# Fitting a nanobody to a response regulator's mixed surface

This site asks a binder to cover greasy methionine, leucine and isoleucine side chains while accommodating the arginines and glutamates among them. Nonpolar groups favor burial, whereas charged groups are costly to strip of water unless they find a partner. The target is a response regulator from Hyphomonadaceae, possibly one domain of it, and the binder is a nanobody.

Target sequence: MSSTNLSSDRAKAAPASRLILVEDDENVRRSMTMLLRARGFRIDAFRNGTELLMMNGQHGGDCLLIDYKMPRIDGLELMRRTREINDRTPAIMITGFYSDSLQERALQVGYSRVVEKPSTPAILEDTIRQMLS

Starting nanobody: QVQLVESGGGLVQAGGSLRLSCAASGSVSNILANGWYRQAPGKQRELVAAIFSDGRIYYADSVKGRFTISRDNAKNTVYLQMNSLKPGDTAVYYCNLLLLRPDGIDDYWGQGTQVTVSS

Co-folded model of the target and the binder:
Amino acid sequence: MSSTNLSSDRAKAAPASRLILVEDDENVRRSMTMLLRARGFRIDAFRNGTELLMMNGQHGGDCLLIDYKMPRIDGLELMRRTREINDRTPAIMITGFYSDSLQERALQVGYSRVVEKPSTPAILEDTIRQMLS
Amino acid sequence: QVQLVESGGGLVQAGGSLRLSCAASGSVSNILANGWYRQAPGKQRELVAAIFSDGRIYYADSVKGRFTISRDNAKNTVYLQMNSLKPGDTAVYYCNLLLLRPDGIDDYWGQGTQVTVSS
């Protein structure tokens, strides 16, 4: 008689990483949310930087994904303010136009990486998982 | 400069109601958000409710259906109507105002008002 204790072989998996997306374009916000959930992430999406700042670091995210070009508060200013309130959550800037100058400015204000959109799902997922490992 | 003056806190029995007010004076322009936070002893300050410049309203899950935020733009005053109060609502409540300035974001806080809910 063979008995297998499958419960001991399948230790409870760690909860999926939670991502915070800040993106003002409704269609991009919806599509990125669907994409990232399909890659196994939990995701909360914000329409603008003010909504994130009002959470005062209490957003519950493991990683921030922030669009660079947004009205009123852009991704650079949002990161400056996020770091000022001592929210040290790892962050990726997402931009429709990458430049070395933008990457330097993003790293200076506290981003870990800059990813050009559109990107393949694999590139974005790999970047996130590298930062969280 | 902006100054925030809170009022309306106090002691109330569970099930009771309080209305908090926060009047802003000074150079109030280009509001990004106006809201209420609370901090119970030994806890981090948490967002309770906020009104954003586009008219959207946020409520923490713990207060939905019981608290109502509103704003009188003519008086630069934000209100928090707190109904069906529970002992877990006991905290210092802080008014907050975020303004967009040409060189960034100005963040203003009131001094806080105590709300105590007895069982």

Numbering runs sequentially along each chain and follows no antibody scheme. All structures, and every verdict on whether binding improves, weakens or holds, come from computation rather than measurement.

At the outset, binder Ala33, Tyr37, Leu47, Phe52 and Leu98 surround the target's Met54. Binder Asp54 and Arg56 pair with target Arg47 and Glu51, while CDR3 reaches target Arg72, Ile73 and Arg81. Every swap is in the binder, and each mutant is compared with the parent sequence, the best design up to that point.

## CDR1 and CDR3 against the target

As a result of Asn30Ser + Leu32Ala + Gly104Arg + Ile105Tyr, much predicted affinity is lost. In the parent sequence, Leu32 lies against target Arg72 and Ile73, and Ile105 against Ile73 and Arg81, while Asn30 and Gly104 only graze the target. The mutant has no reliable docked position. Shrinking one nonpolar contact while enlarging another may spoil the fit, but no swap can be singled out.

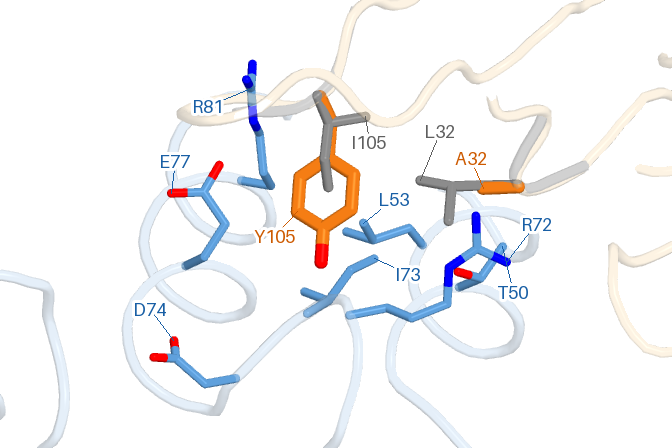
Ile105Tyr and Leu32Ala, overlaid on the parent's pose near target Arg72, Ile73 and Arg81, with old side chains gray, new ones orange and target residues blue. Throughout, dashed lines are the polar contacts of just the one model drawn; some don't hold up in repeat predictions, and the text doesn't count them.

It is through Asp106Pro that the binder is next modified, and its predicted affinity rises sharply. Neither residue keeps a steady hold on the target. Neighboring Ile105, however, gains target Leu53, while Leu32 slips off Arg72. Proline restricts the backbone and removes a negative charge, and either could help CDR3 settle, though the contacts do not establish the cause. This mutant becomes the parent sequence.

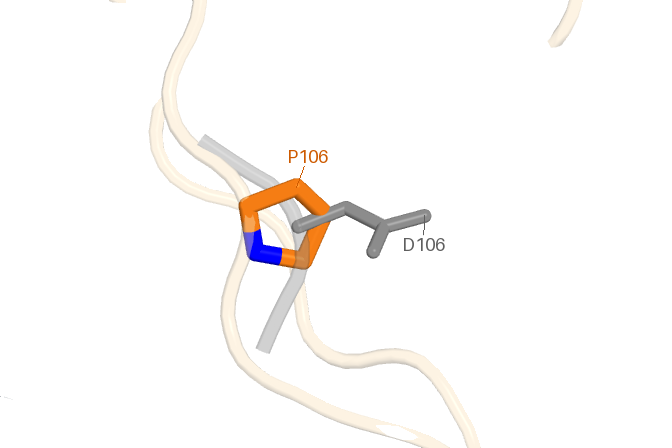
Asp106Pro in CDR3, with no target residue close enough to draw.

In simulations of the complex, the Ala33Gly mutant is predicted to bind less favorably than the parent sequence. The alanine methyl rests on target Met54, whereas glycine only skims Met54 and Thr50. Binder Leu98 also loses Met54, and new contacts from Leu32 and Ala50 apparently fail to compensate. The methyl probably fills a small space beside the methionine, so alanine stays.

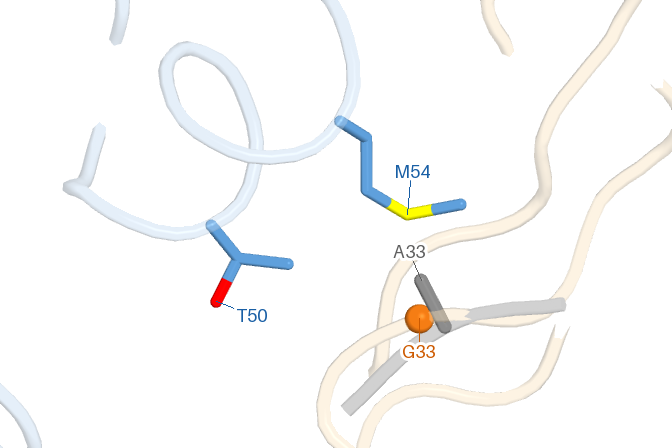
Ala33Gly beside target Thr50 and Met54.

The model suggests that Ile31Met + Asn34Asp + Gly104Asp + Asp107Gly leaves affinity far lower than before. Positions 31 and 104 lose their faint contacts, and position 34 still just brushes target Met54. Glycine removes the salt bridge that Asp107 makes with target Arg81. Binder Ile105 loses Leu53, Ile73 and its backbone hydrogen bond to Arg81, which now bonds to the backbone at binder Leu99 and Arg101. CDR3 appears to shift at the expense of its nonpolar packing.

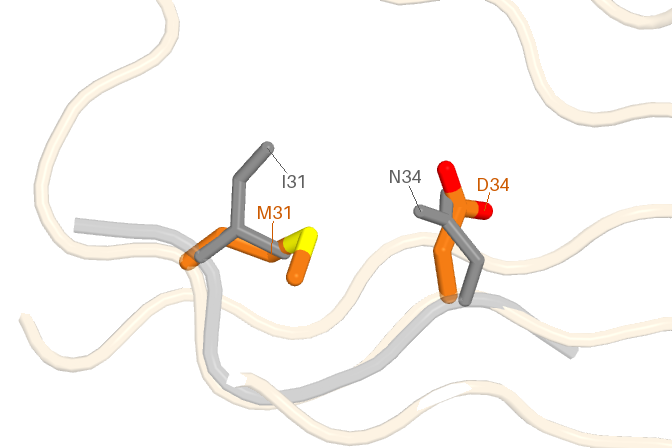
Asn34Asp and Ile31Met, with no target residue near enough to show.

Status of Ile105Val: predicted affinity is about that of the parent sequence. Valine, one carbon shorter, gives up target Leu53 but keeps Ile73, Glu77, Arg81 and the backbone hydrogen bond to Arg81. Reaching Leu53 from here therefore seems dispensable. With no clear gain, isoleucine remains for now.

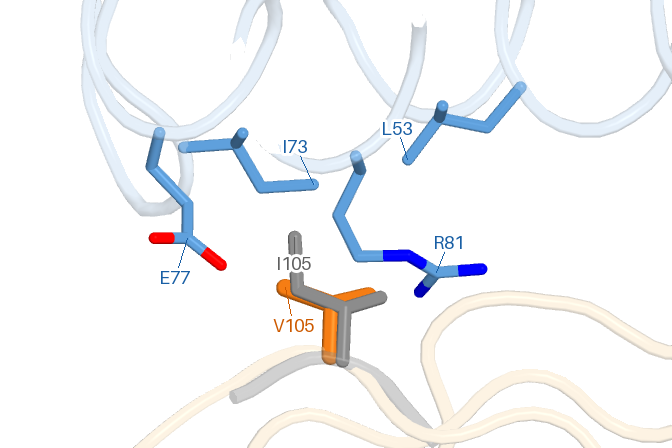
Ile105Val among target Leu53, Ile73, Glu77 and Arg81.

## CDR2 and CDR3 near Glu51 and Arg81

As a result of Tyr58Lys + Ile105Val + Pro106Gln + Asp107Ile, predicted affinity is gained. Tyr58 only brushes target Met55, whereas lysine forms a salt bridge with Glu51. Val105 covers target Ile73 and Arg81 and makes backbone hydrogen bonds to Glu77 and Arg81. Gln106 grazes Arg81, and Ile107 trades the aspartate's salt bridge for a light touch on target Ile85. In the framework, Trp109 gains target Asn56 and Leu47 leaves Met54.

No single swap can take the credit, although the result indicates that neither Pro106 nor the Asp107 bridge is indispensable. All four swaps enter the parent sequence.

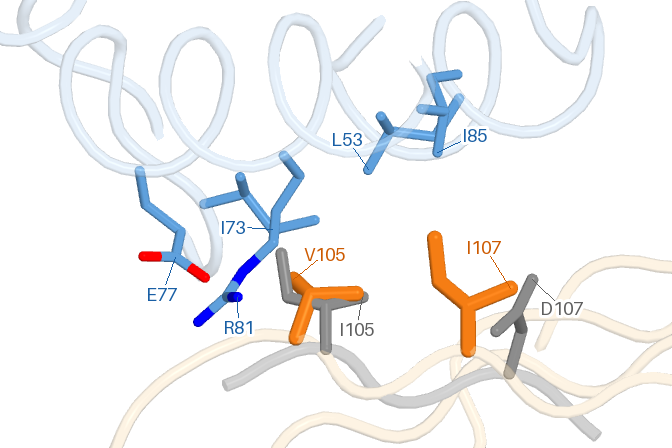
Ile105Val and Asp107Ile near target Ile73, Glu77, Arg81 and Ile85.

With Arg56Gln + Lys58Arg + Asn96Pro + Val105Thr, the binder's predicted affinity falls steeply. No dependable complex emerges, so only the old contacts offer clues. Glutamine cannot reproduce the salt bridge from Arg56 to target Glu51, though arginine at 58 keeps its charge. Threonine brings a hydroxyl to where valine covers target Ile73. Proline at 96, a position that hardly meets the target, could distort the strand leading into CDR3.

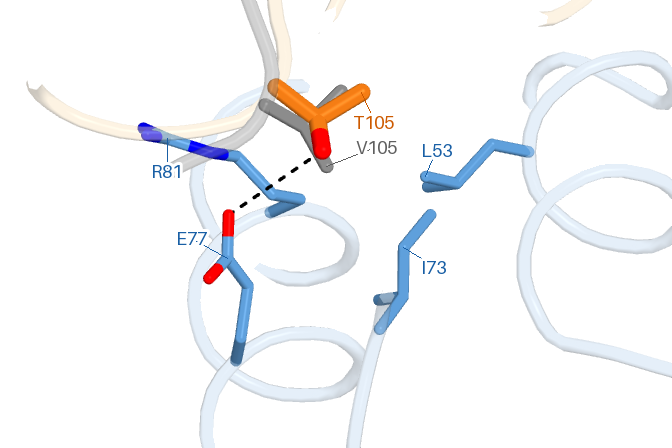
Val105Thr with target Leu53, Ile73, Glu77 and Arg81.

In simulations, the Phe52Val mutant has less favorable computed binding than the parent sequence. The phenyl ring spans target Thr50, Glu51 and Met54, but valine only grazes Thr50 and Glu51. Binder Ala50 picks up Met54, and Lys58 exchanges its Glu51 salt bridge for contact with target Met55. Nonpolar character alone seems insufficient here, probably because covering this stretch of helix takes a broad side chain.

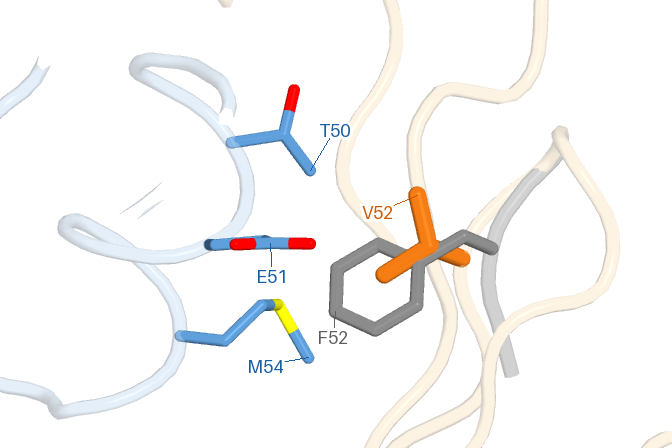
Phe52Val facing target Thr50, Glu51 and Met54.

The model suggests that Asn34Ile + Phe52Asp + Leu100Asn + Gly104Arg leaves affinity much lower, with no trustworthy binding geometry. Aspartate replaces the ring with a negative charge near target Glu51, and asparagine replaces the leucine lying along target Arg72. Positions 34 and 104 previously make only slight contact. Losing the ring is a plausible contributor, given the valine result, but the four effects cannot be separated.

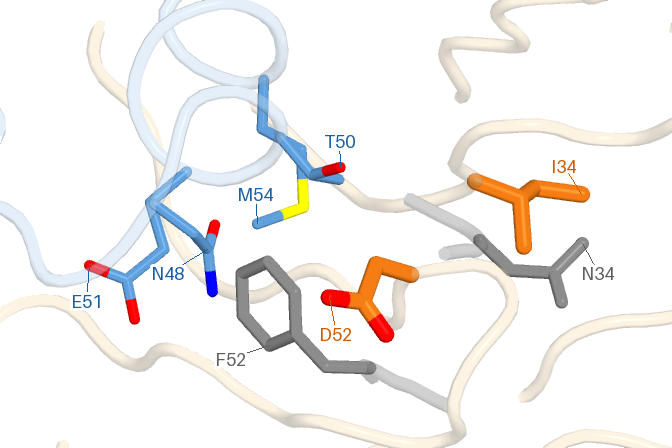
Phe52Asp and Asn34Ile near target Asn48, Thr50, Glu51 and Met54.

Status of Leu32Tyr + Arg56Tyr + Lys58Tyr + Val105Ile: predicted affinity is greatly diminished. The mutant cannot be placed with confidence. Tyrosines remove both positive partners of target Glu51 and add bulk at 32, where leucine only skims target Thr50, Arg72 and Ile73. Tyr58 and Ile105 both occur in earlier bound models, so suspicion leans toward positions 32 and 56, or the combination.

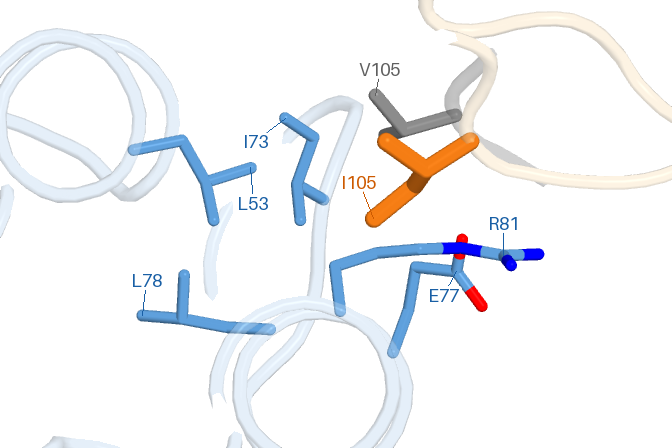
Val105Ile, overlaid on the parent's pose near target Ile73, Glu77, Leu78 and Arg81.

## Along the charged rim

As a result of Asp103Gly, predicted affinity is neither gained nor lost to any clear degree. Both residues hydrogen-bond to target Arg81 through the backbone, which presumably explains why the carboxylate can go. The parent sequence keeps Asp103.

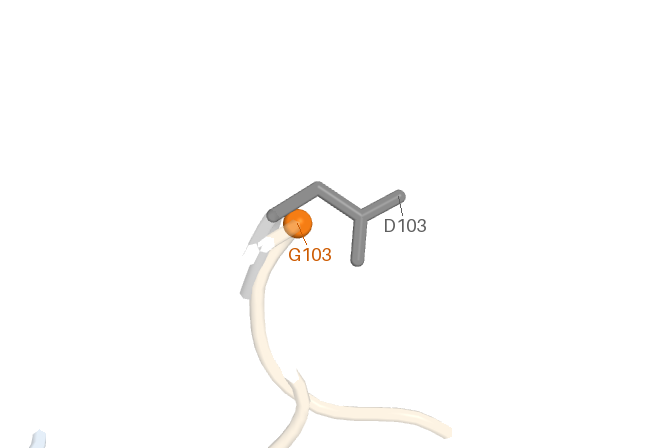
Asp103Gly, with no target residue within drawing range.

It is through Leu100Phe that the binder is modified next, and its predicted affinity holds steady. Leucine lies along target Arg72, whose long side chain offers some nonpolar surface. Phenylalanine does the same and also reaches Ile73, but binder Ser53 loses its hydrogen bond to Arg72. Gain and loss may cancel, and leucine is kept.

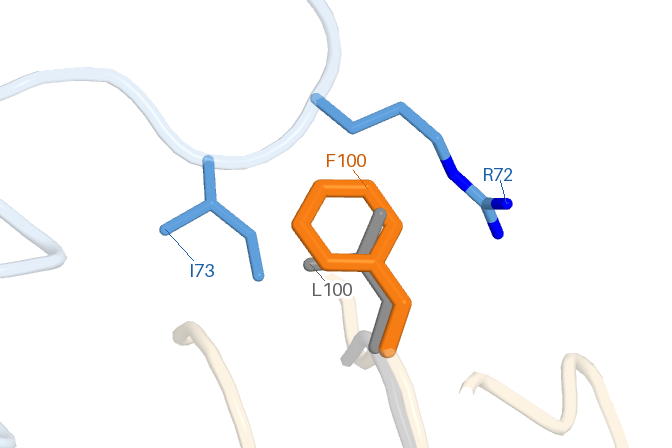
Leu100Phe against target Arg72 and Ile73.

In simulations, the Arg56Lys mutant is predicted to bind about as favorably as the parent sequence. Lysine preserves the salt bridge to target Glu51 and the contact with target Arg47, including the closeness of like charges. Binder Asp54 gains a bridge to Arg47, while Gln44 leaves target Gln58. Either long, positive side chain appears to serve, and Arg56 stays.

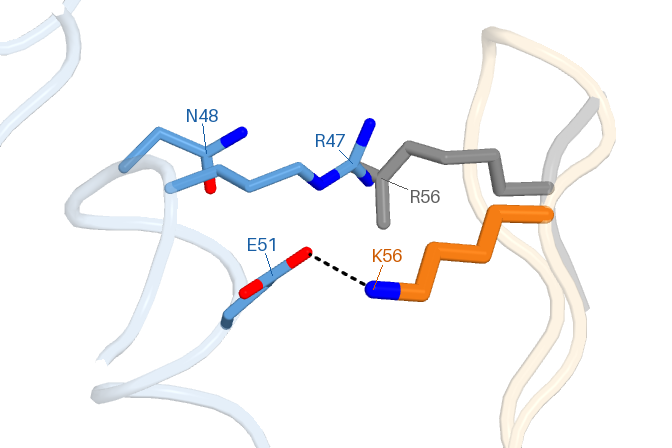
Arg56Lys near target Arg47, Asn48 and Glu51.

The model suggests that Lys58Val leaves affinity roughly where it was. Valine loses the salt bridge to target Glu51 and finds no lasting contact in its place. The bridge may be worth little because water competes for such charges and binder Arg56 already pairs with Glu51. That makes it a doubtful explanation for the earlier four-swap gain. Lys58 is retained.

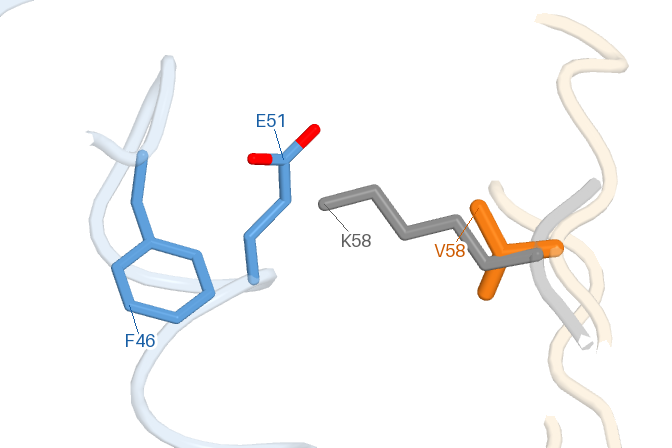
Lys58Val near target Phe46 and Glu51.

## Around Met54

Status of Ala33Ser + Phe52Leu + Asn96His + Leu100Gly: predicted affinity is severely diminished, and no convincing complex forms. Serine adds polarity where alanine touches target Met54, leucine replaces the ring over Thr50, Glu51 and Met54, and glycine removes the side chain along Arg72. Histidine enlarges a residue that only grazes Met54. Eroding several nonpolar contacts together is a likely cause, with each swap's share unknown.

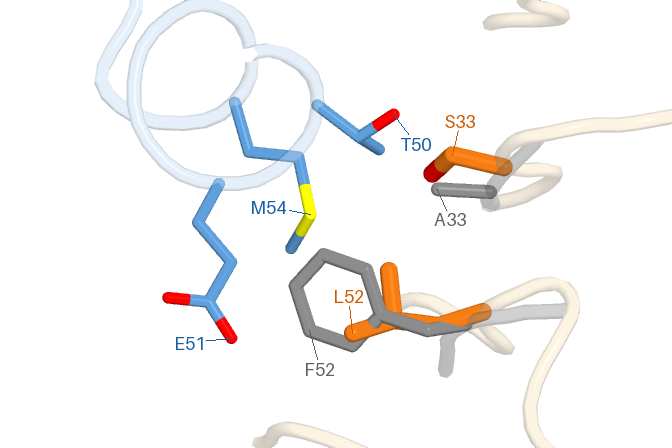
Phe52Leu and Ala33Ser beside target Thr50, Glu51 and Met54.

As a result of Phe52Tyr, predicted affinity is essentially unchanged. Tyrosine covers the same target residues, Thr50, Glu51 and Met54, and its hydroxyl gains no evident partner. Set beside the valine mutant, this suggests that the broad ring is what counts. Phenylalanine remains.

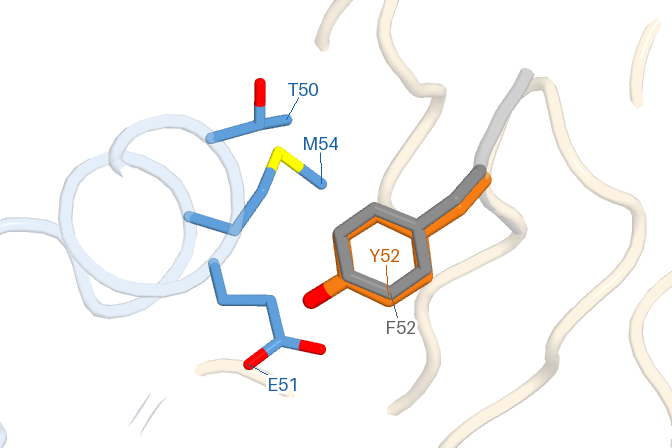
Phe52Tyr over target Thr50, Glu51 and Met54.

Modified by Leu98Trp, the binder suffers a large fall in predicted affinity. Tryptophan keeps leucine's contacts with target Leu53 and Met54 and adds Thr50. However, binder Phe52 loses Thr50, Ser53 loses its bond to Arg72, and Gln44 leaves target Gln58. New contacts from binder Arg45, Ala50 and Asp54 do not offset the cost. The Ser53 and Gln44 losses each also occur in a neutral mutant, so the likelier problem is that the indole crowds the center of the interface.

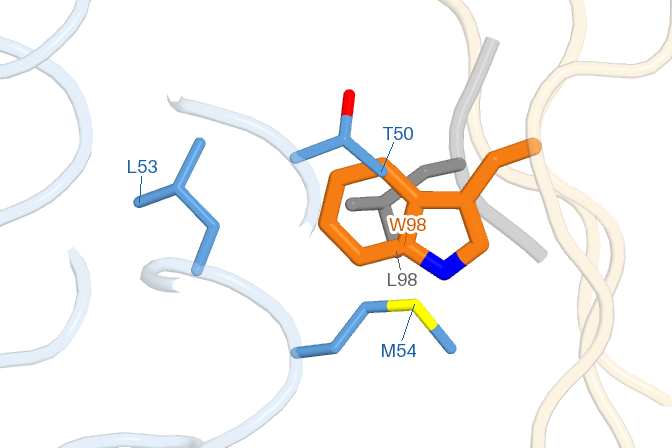
Leu98Trp against target Thr50, Leu53 and Met54.

In simulations, the Gly35Trp + Ala50Glu + Ser53Thr + Leu100Tyr mutant is predicted to bind far less favorably than the parent sequence and finds no reliable position. Gly35 and Ala50 sit at the edge of target Met54, where tryptophan could clash and glutamate could bury a charge. Ser53 and Leu100 both meet target Arg72, and their replacements are chemically milder. Positions 35 and 50 are thus reasonable suspects, though neither is tested alone.

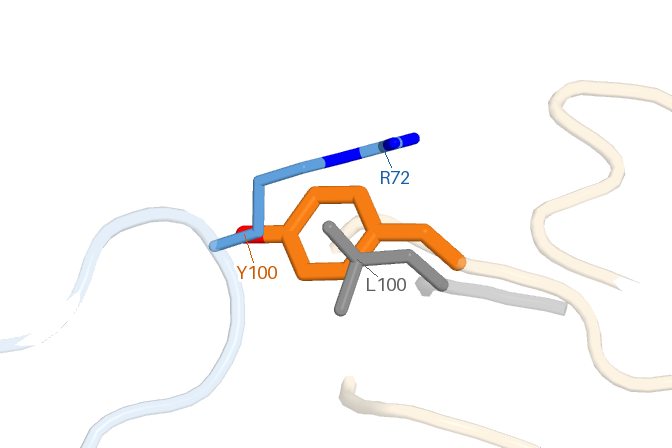
Leu100Tyr, overlaid on the parent's pose beside target Arg72.

## What the target asks of a binder

The best design overall carries Tyr58Lys + Ile105Val + Asp106Gln + Asp107Ile relative to the start. It is predicted to bind far better, with a confidently modelled interface.

Final sequence: QVQLVESGGGLVQAGGSLRLSCAASGSVSNILANGWYRQAPGKQRELVAAIFSDGRIKYADSVKGRFTISRDNAKNTVYLQMNSLKPGDTAVYYCNLLLLRPDGVQIYWGQGTQVTVSS

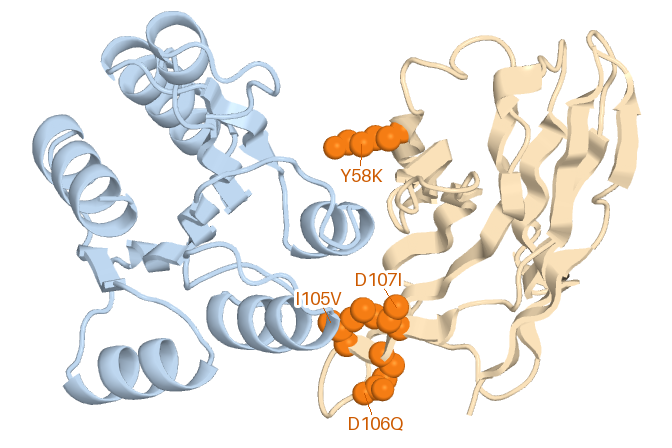
The whole final complex, with the target pale blue, the binder pale orange and side chains that differ from the start as orange spheres.

The predictions favor a closely fitted nonpolar cover over target Met54 and its neighbors: alanine at binder position 33, phenylalanine or tyrosine at 52, and leucine at 98. Framework Tyr37 adds packing and a hydrogen bond to the Met54 backbone, though it is never varied. Toward target Arg72, Ile73 and Arg81, they favor leucine or phenylalanine at 100 and valine or isoleucine at 105, with the CDR3 backbone bonding to Arg81. Arginine or lysine at 56 suits target Glu51, while the charges at 58 and 103 appear optional. Position 106 is worth exploring despite its scant contact, and the better designs have proline or glutamine there instead of aspartate.

The predictions disfavor shrinking 33 or 52 and putting tryptophan at 98. More tentatively, since the evidence comes from combined swaps, they argue against adding bulk or charge beside Met54 and against weakening several nonpolar contacts at once.